The target is a DUF6848 domain-containing protein from Eubacteriales, and the sequence used here may be just one domain of it. The site is a largely helical surface that mixes hydrophobic and charged side chains, bordered by loops. The binder is a 121-residue nanobody (VHH), numbered sequentially along its chain rather than by an antibody scheme.

Target sequence: MEDKSKEKSLKVEELKKKYGKLYEIKTEIEPRGEYETVAMLFYFKKPKTSSFNRYIRDMSKDSIRAMNNFVRDNIIEEQLEEIESQLEKYPALGLGVGEKLLSMLGLPKTTNFKLL

Starting nanobody: QVQLVESGGGLVQAGGSLRLSCAASGYTGGIRIVGWFRQAPGKEREGVAAMFLLTDVALYADSVKGRFTISRDKGKNTVYLQMDSLKPEDTATYYCAALDVRSPKDYKEHWGQGTQVTVSS

The predicted pose of the binder on its target:
């Protein structure tokens, strides 16, 4: 049997070689239903400007679908099937994942409460 | 149950400014995103700006970046769109919308009725 700890460490290093910088998002999923959750680690590429522009444009049609497409566009290929199965069961899961990704990118935050 | 009402639209000359308001009423505890959208006659509705309420992250369409600012007043359940350096191509009906999320399976979009912005040359 392969050493699960060593194999996992090498796989992350191989992913970094393939994709460059990766963003790690921890989220909880329900693989078997409503009673128990499992934490999963998902890895994302840095979104390109075109991906942000597509998200903002598509929100007018369906904001959940727009976010789920943003997630699909930016997750590593190795995890696409897993995230797809979760998004099919839990469409708003992509919002939580995508929101965390956006917060990690150092985008500007609004802090202004004075509006005059 | 959630209701959104836009205000602050009007007629303004190119280069001018307007501030739109989106006031929310009803139970707002599940709202995760508020966005501003616009639709000109004969065009598809497009996203202008969005704010994620848990993180205060803001996103903007490229066509308005640097000119428009989304913000909010938590005490008044109101989101604003400050529009500076307005151009004739900004002429549209502007809508606010909110994504209301109760669970990973239970979500709803709420839309306002819109407010007209007209920018004359």
């Amino acid at each position: 049997m392969e050493d699960k700890s060593k194999e996992k460490s090498l796989k992350v290093e191989e992913l970094k070689k393939k994709y460059g910088k990766l963003y790690e998002i921890k989220t909880e999923i329900e693989p078997r239903g409503e009673y128990e959750t499992v934490a999963m680690l998902f890895y994302f590429k840095k979104p390109k400007t075109s991906s942000f522009n597509r998200y903002i444009r598509d929100m007018s049609k369906d904001s959940i679908r727009a976010m789920n497409n943003f997630v699909r566009d930016n997750i590593i290929e190795e995890q696409l099937e897993e995230i797809e199965s979760q998004l099919e069961k839990y469409p708003a899961l992509g919002l939580g994942v995508g929101e965390k990704l956006l917060s990690m990118l150092g985008l500007p935050k609004t802090t202004n409460f004075k509006l005059l | 149950q959630v209701q959104l009402v836009e205000s602050g639209g009007g007629l303004v000359q190119a280069g001018g400014s307007l501030r739109l308001s989106c006031a929310a009423s009803g139970y707002t505890g599940g709202i995760r995103i508020v966005g501003w959208f616009r639709q000109a006659p004969g065009k598809e509705r497009e996203g202008v700006a969005a704010m994620f309420l848990l993180t205060d992250v803001a996103l903007y369409a490229d066509s308005v970046k640097g000119r428009f600012t989304i913000s909010r007043d938590k005490g008044k359940n109101t989101v604003y769109l400050q529009m500076d350096s307005l151009k004739p191509e900004d002429t549209a009906t502007y809508y606010c919308a909110a994504l209301d999320v109760r669970s990973p399976k239970d979500y709803k979009e709420h839309w306002g009725q819109g407010t007209q912005v007209t920018v004359s040359s």

All structures and binding outcomes here are computed predictions, not measurements. Each round makes one or more substitutions in the template, the best design up to that point, and is judged against it.

## Round 1: L99F

In CDR3 of the nanobody, Leu99 rests against target Ile64. L99F replaces it with a larger, aromatic side chain.

The variant is far inferior by the score. It cannot be placed reliably on the target, so its contacts are unknown. A rigid ring may be too bulky for the space beside Ile64.

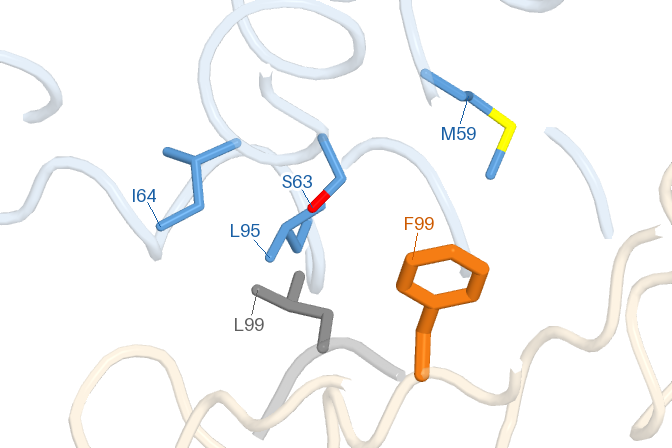
L99F near target Met59, Ser63, Ile64 and Leu95, with the old side chain in gray, the new one in orange and target residues in blue. These views use one predicted model apiece and draw its polar contacts as dashes; some don't hold up in repeat predictions, and the text doesn't count them.

## Round 2: L59W

Binder Leu59, in CDR2, sits against a hydrophobic patch formed by target Tyr55, Ile56 and Leu102. L59W puts the largest side chain there.

By the score, the result is greatly inferior to the template. No dependable binding pose emerges. Tryptophan is hydrophobic enough for the patch, so its size and shape are the likelier problem.

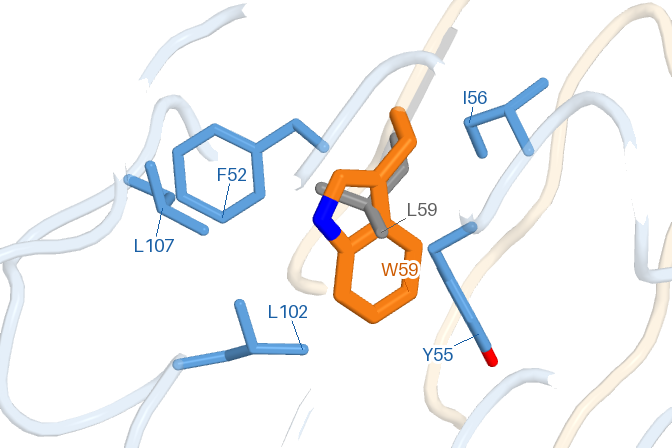
L59W with target Phe52, Tyr55, Ile56, Leu102 and Leu107.

## Round 3: L59Y

L59Y offers a smaller aromatic group in place of the same leucine, against target Tyr55, Ile56 and Leu102.

This design too is inferior by a wide margin, and its pose is again uncertain. Together, the two aromatic variants suggest that the patch accommodates a compact aliphatic group more readily than a flat ring.

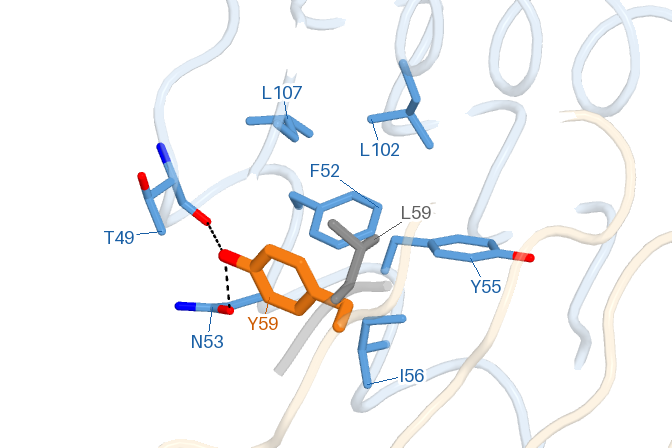
L59Y among target Phe52, Asn53, Tyr55, Ile56 and Leu102.

## Round 4: Y107K

The ring of binder Tyr107, in CDR3, lies on target Ile64 and Pro91. Y107K exchanges it for a flexible, positively charged chain.

The score marks this variant as far inferior. The prediction settles on no trustworthy arrangement of the two proteins. Lysine probably covers these nonpolar residues poorly, and its charge would be costly to bury.

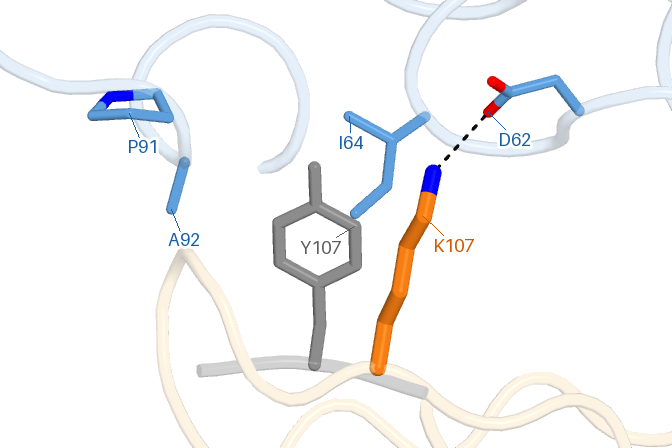
Y107K near target Asp62, Ile64, Pro91 and Ala92.

## Round 5: Y107H

Y107H replaces the same tyrosine, which touches target Ile64 and Pro91, with a smaller, more polar ring.

The design is level with the template, which stays unchanged. His107 keeps the contact with Ile64 but not Pro91. Elsewhere, binder Arg45, Val57 and Ile70 lose interactions with target Ser60, Lys109 and Thr110, respectively. Set beside the lysine result, this suggests that a ring on Ile64 supplies most of what the position needs.

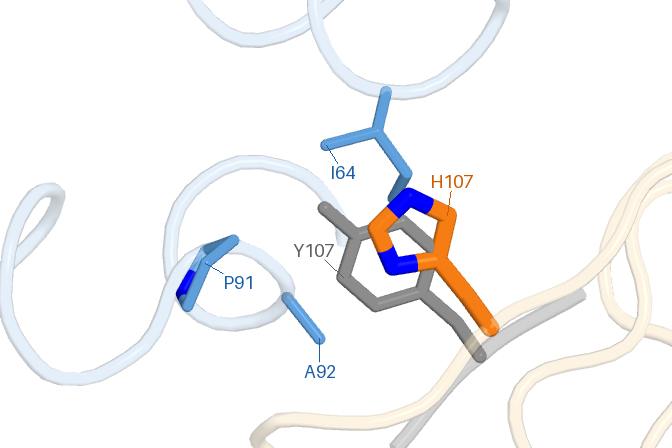
Y107H beside target Ile64, Pro91 and Ala92.

## Round 6: F52L

The nanobody's Phe52, in CDR2, reaches target Tyr55, Met67, Leu95, Glu99 and Leu102. F52L shrinks it while keeping it hydrophobic.

The substitution proves markedly inferior by the score. Leu52 retains only Glu99 and Leu102. Binder Leu99 gains contact with target Leu95, while binder Ile70 loses its backbone hydrogen bond to target Thr110. In this template, the packing given up with the ring appears to go without adequate compensation.

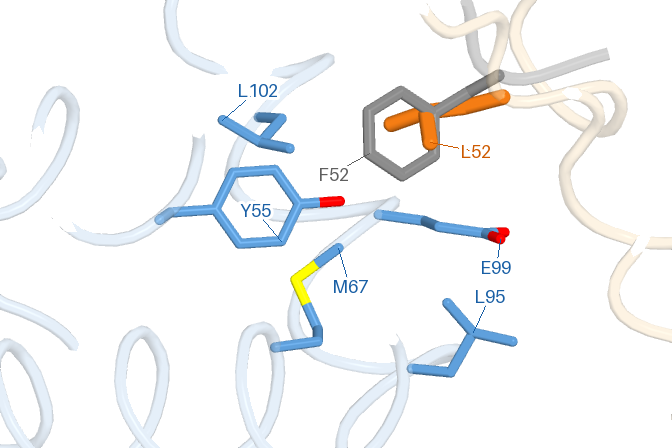
F52L facing target Tyr55, Met67, Leu95, Glu99 and Leu102.

## Round 7: R32S

Binder Arg32, in CDR1, leans on target Leu95 and forms a salt bridge with target Glu99. R32S makes it short and neutral.

The variant scores as inferior. Ser32 only grazes Leu95, and the salt bridge is gone. Binder Thr55 picks up hydrogen bonds to Glu99 and binder Leu99 meets Leu95, but these apparently cannot replace arginine's combination of reach and charge.

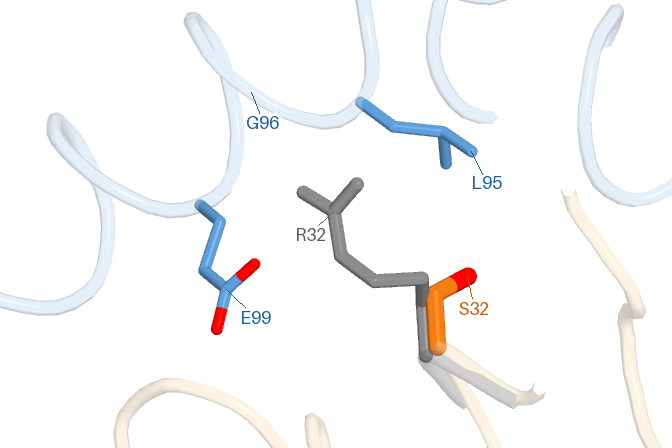
R32S near target Leu95, Gly96 and Glu99.

## Round 8: L59M

L59M replaces the branched binder leucine on target Tyr55, Ile56 and Leu102 with an unbranched chain of similar volume.

By the score it is inferior, though less so than the aromatic variants. Met59 keeps those partners and adds target Phe52, while binder Thr55 hydrogen-bonds to target Glu99 and binder Leu99 touches target Leu95. The contacts do not explain the decline. Methionine's flexibility may make it a less snug fit than leucine.

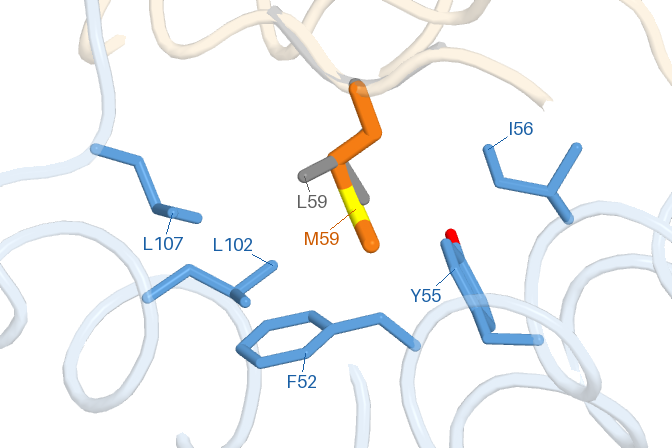
L59M against target Phe52, Tyr55, Ile56 and Leu102.

## Round 9: I33V

Binder Ile33, in CDR1, touches target Leu95. I33V shortens it by one carbon.

This design is superior by the score and becomes the template. Val33 still meets Leu95, now joined by binder Leu99, and the backbone of binder Leu54 gains a hydrogen bond to target Glu99. The smaller side chain may let neighboring loops settle closer. The new Leu99 contact also appears in inferior designs, so it is not a sufficient explanation.

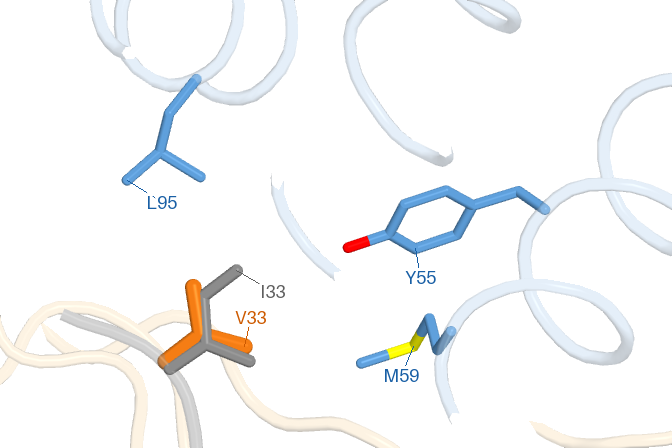
I33V with target Tyr55, Met59 and Leu95.

## Round 10: L54R

In CDR2, binder Leu54 lies against target Glu99 and hydrogen-bonds to it through the backbone. L54R introduces a positive charge there.

The score rates the variant superior, and it is carried forward with Val33. Arg54 forms a salt bridge with Glu99, while contacts from binder Thr55 to Glu99 and binder Leu99 to target Leu95 drop away. Pairing the carboxylate with an opposite charge, instead of a nonpolar group, is the likely benefit.

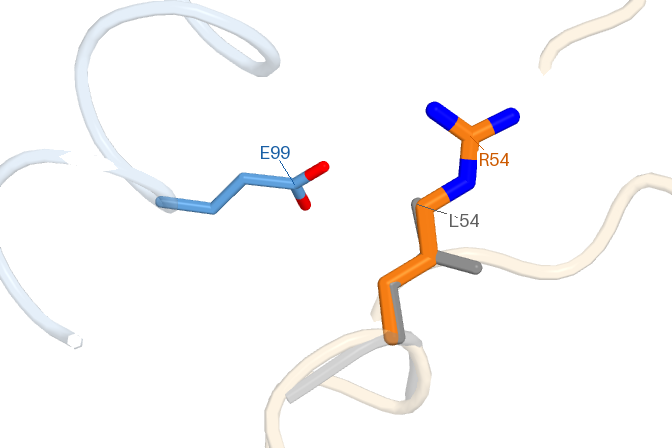
L54R beside target Glu99.

## Round 11: D56P/Y107F

Binder Asp56, in CDR2, makes a backbone-to-backbone hydrogen bond with target Thr110, and binder Tyr107 covers target Ile64 and Pro91. D56P/Y107F stiffens the first position and removes the hydroxyl from the second.

The pair is comparable to the template and is not kept. Pro56 preserves the backbone bond, Phe107 adds target Ala92 to its partners, and binder Thr55 bonds to the backbone of target Glu99. Neither the carboxylate nor the hydroxyl seems essential, although opposing effects could cancel.

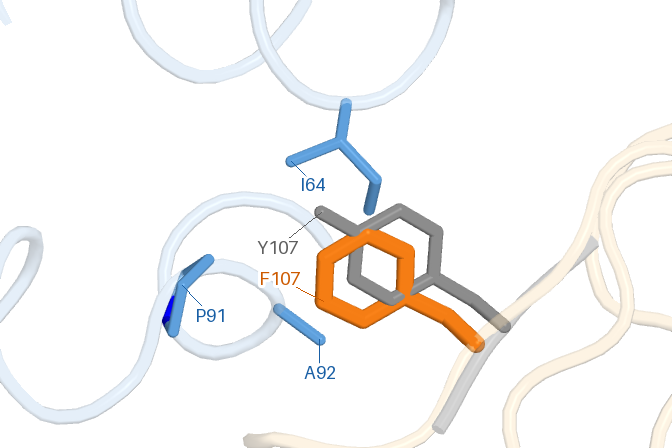
Y107F against target Ile64, Pro91 and Ala92.

## Round 12: D56G

D56G removes the side chain of binder Asp56, whose backbone pairs with target Thr110.

The score is essentially unchanged, so the template stands. Gly56 makes the same bond, and binder Leu99 regains contact with target Leu95. An interaction between backbones plausibly needs no particular side chain.

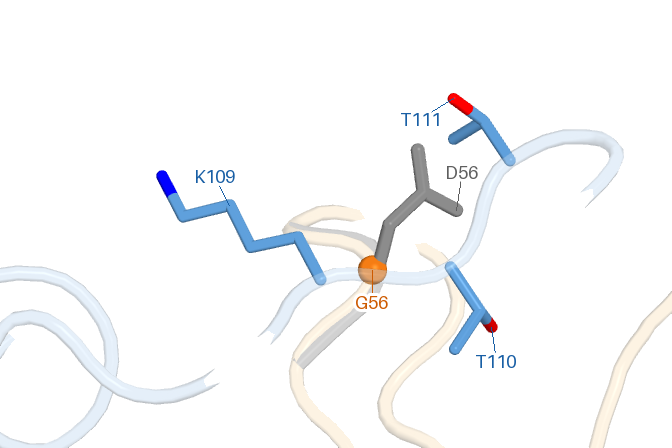
D56G alongside target Lys109, Thr110 and Thr111.

## Round 13: A58S/L99I

Binder Ala58, in CDR2, only brushes target Pro108 and Thr110, while binder Leu99 rests on target Ile64. A58S/L99I adds a hydroxyl to one and moves the branch point of the other.

The combination is inferior by the score. Ser58 hydrogen-bonds to Thr110 and pairs its backbone with Pro108, and Ile99 touches target Ser63, Ile64 and Leu95. However, binder Leu59 loses the contact it has with target Phe52 in this template, and binder Asp62 loses its hydrogen bond to target Asn53. Local gains may come at the cost of fit elsewhere, but neither substitution can be singled out.

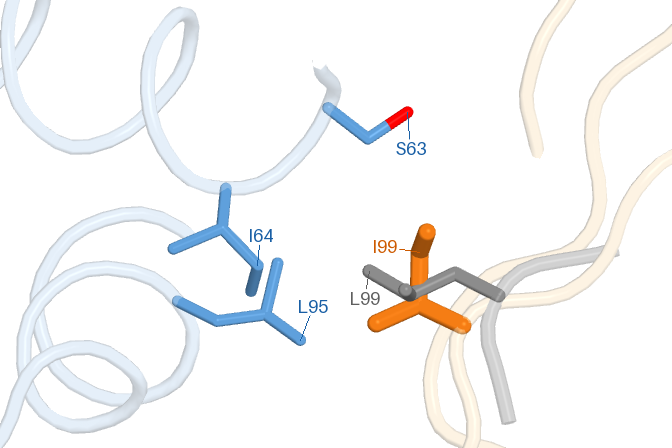
L99I near target Ser63, Ile64 and Leu95.

## Round 14: A50R/D56G

Binder Ala50, in CDR2, sits against target Met59. A50R/D56G places a long, charged side chain there and again removes the side chain of Asp56, the backbone partner of target Thr110.

The resulting design scores as inferior. Arg50 still touches Met59, and Gly56 keeps its bond. Binder Leu99 and Glu109 gain interactions with target Leu95 and Ser63, but the framework loses its links from Phe37 to target Met59, Arg45 to target Ser60 and Asp62 to target Asn53. Since D56G alone is neutral, arginine is the probable cause, perhaps by crowding the framework away from the helix.

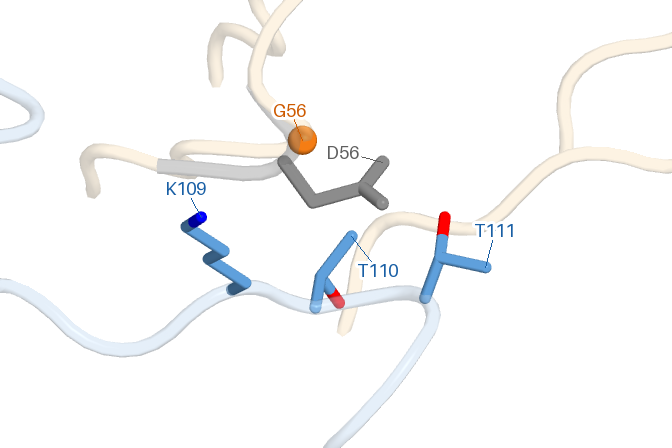
D56G near target Lys109, Thr110 and Thr111.

## Round 15: D56H/P104Q

Binder Pro104, in CDR3, touches target Tyr90 and pairs its backbone with target Ala92, much as binder Asp56 does with target Thr110. D56H/P104Q changes both.

By the score, the variant is on a par with the template, and it is set aside. Both backbone pairings survive. His56 bonds further to Thr110, and Gln104 keeps Tyr90, packs against Ala92 and hydrogen-bonds to the backbones of Ala92 and target Leu93. Nearby contacts shift, with binder Lys105 trading target Tyr90 for Pro91. The added bonds may only repay the cost of taking polar groups out of water.

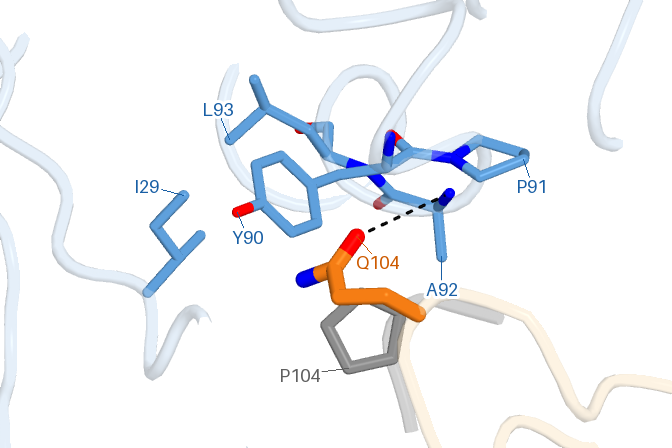
P104Q with target Ile29, Tyr90, Pro91, Ala92 and Leu93.

## Round 16: K105R

Binder Lys105, in CDR3, lies along target Lys89 and Tyr90. K105R keeps the charge but offers more hydrogen-bond donors.

The two designs score about equally, and lysine stays. Arg105 retains both contacts and bonds to the backbone of Lys89. That bond probably adds little if water can readily compete for it.

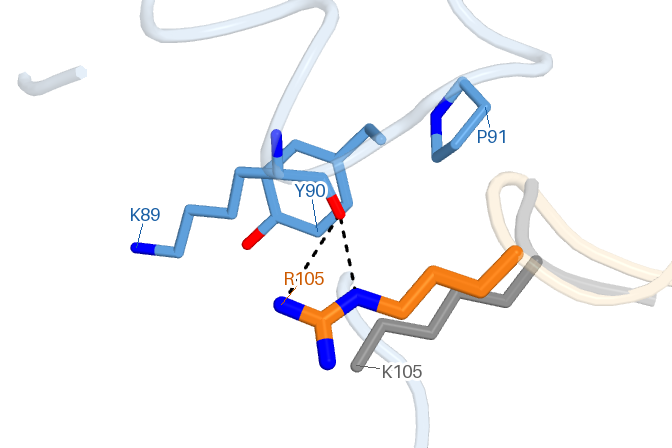
K105R beside target Lys89, Tyr90 and Pro91.

## Round 17: D56S

D56S puts a small, neutral side chain in place of binder Asp56, opposite the backbone of target Thr110.

The score shows no real difference, and the substitution is not adopted. Ser56 maintains the backbone bond, and binder Leu99 touches target Leu95. Every residue tried at position 56 preserves this bond, which points to the main chain doing the work.

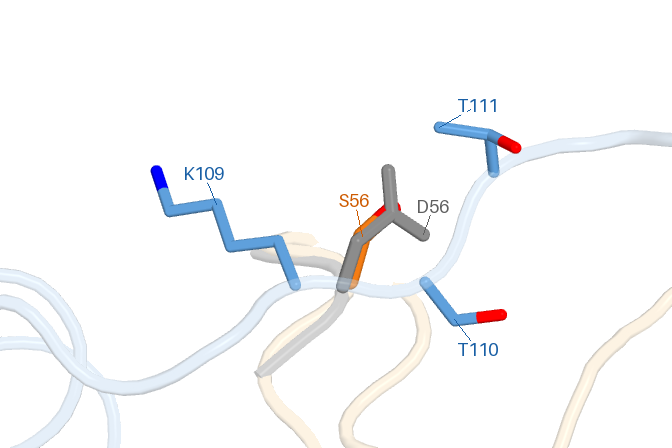
D56S next to target Lys109, Thr110 and Thr111.

## Round 18: F52V/P104L

In the current template, binder Phe52 touches target Tyr55, Met67, Leu95 and Leu102, and binder Pro104 meets target Tyr90 and Ala92. F52V/P104L shrinks the first and gives the second a longer hydrophobic side chain.

The pair is superior by the score, and both substitutions enter the template. Val52 touches only target Glu99 and Leu102. Leu104 keeps Tyr90 and the backbone bond to Ala92 while reaching target Leu93. Binder Val33 leaves target Leu95, binder Thr55 moves from target Ser103 to Glu99, and binder Leu99 adds target Ser63.

Val52 has the same partners as Leu52 in the much inferior F52L design, so its contacts do not explain the gain. Packing on Leu93 may compensate, or the earlier substitutions may have made the ring dispensable. Neither change is tested alone.

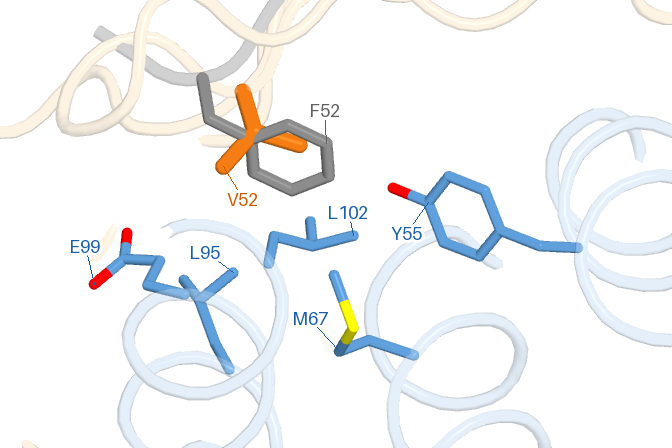
F52V facing target Tyr55, Met67, Leu95, Glu99 and Leu102.

## Round 19: K108R

Binder Lys108, in CDR3, has no consistent contact with the target. K108R swaps one positive side chain for another.

The variant is roughly equivalent by the score, leaving the template as it is. Arg108 makes no lasting contact either, which probably accounts for the lack of effect.

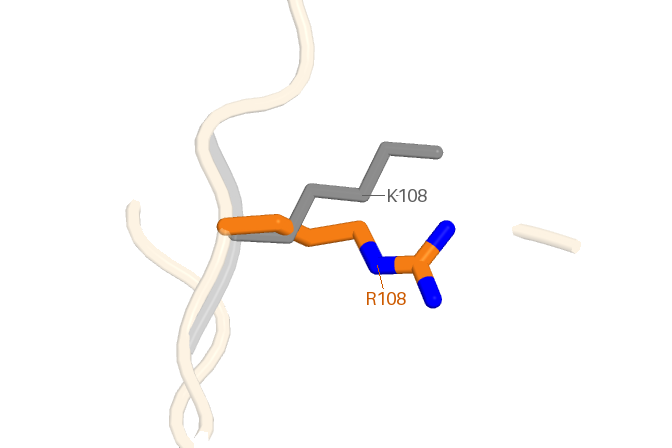
K108R, with no target residue close enough to be drawn.

## The resulting design

The best design is that of round 18, carrying I33V/F52V/L54R/P104L. It is far superior to the starting nanobody by the score, and its interface is predicted with confidence.

Final nanobody: QVQLVESGGGLVQAGGSLRLSCAASGYTGGIRVVGWFRQAPGKEREGVAAMVLRTDVALYADSVKGRFTISRDKGKNTVYLQMDSLKPEDTATYYCAALDVRSLKDYKEHWGQGTQVTVSS

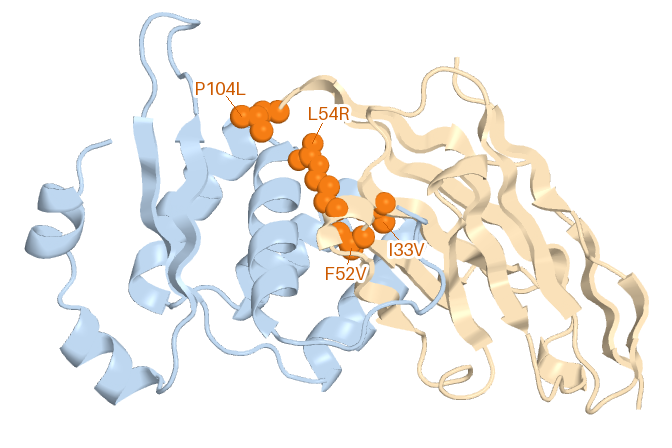
The final complex, with the target in pale blue, the binder in pale orange and the side chains that differ from the start as orange spheres.

## What the target wants

The predictions favor positive charge around target Glu99, supplied by binder Arg32 and Arg54, with Arg32 also covering target Leu95. They favor closely fitted hydrophobic groups elsewhere: binder Leu59 on target Phe52, Tyr55 and Ile56, binder Leu99 on target Ile64, and a ring at binder position 107 over Ile64. A small residue at binder position 50 appears to let framework Phe37 and Arg45 reach target Met59 and Ser60.

Valine is preferred to isoleucine at binder position 33, although it ends without a direct contact. Val52 and Leu104 are supported only as a pair, with the leucine on target Tyr90 and Leu93. Binder position 56 contributes through its backbone and accepts varied side chains, while positions 105 and 108 take lysine or arginine about equally.

In the binder, the predictions argue against aromatic residues at 59 or 99, methionine at 59, lysine at 107, serine at 32, leucine alone at 52 and probably arginine at 50. Extra contacts do not by themselves improve predicted binding, so the predictions favor matching charge and shape while preserving the rest of the interface.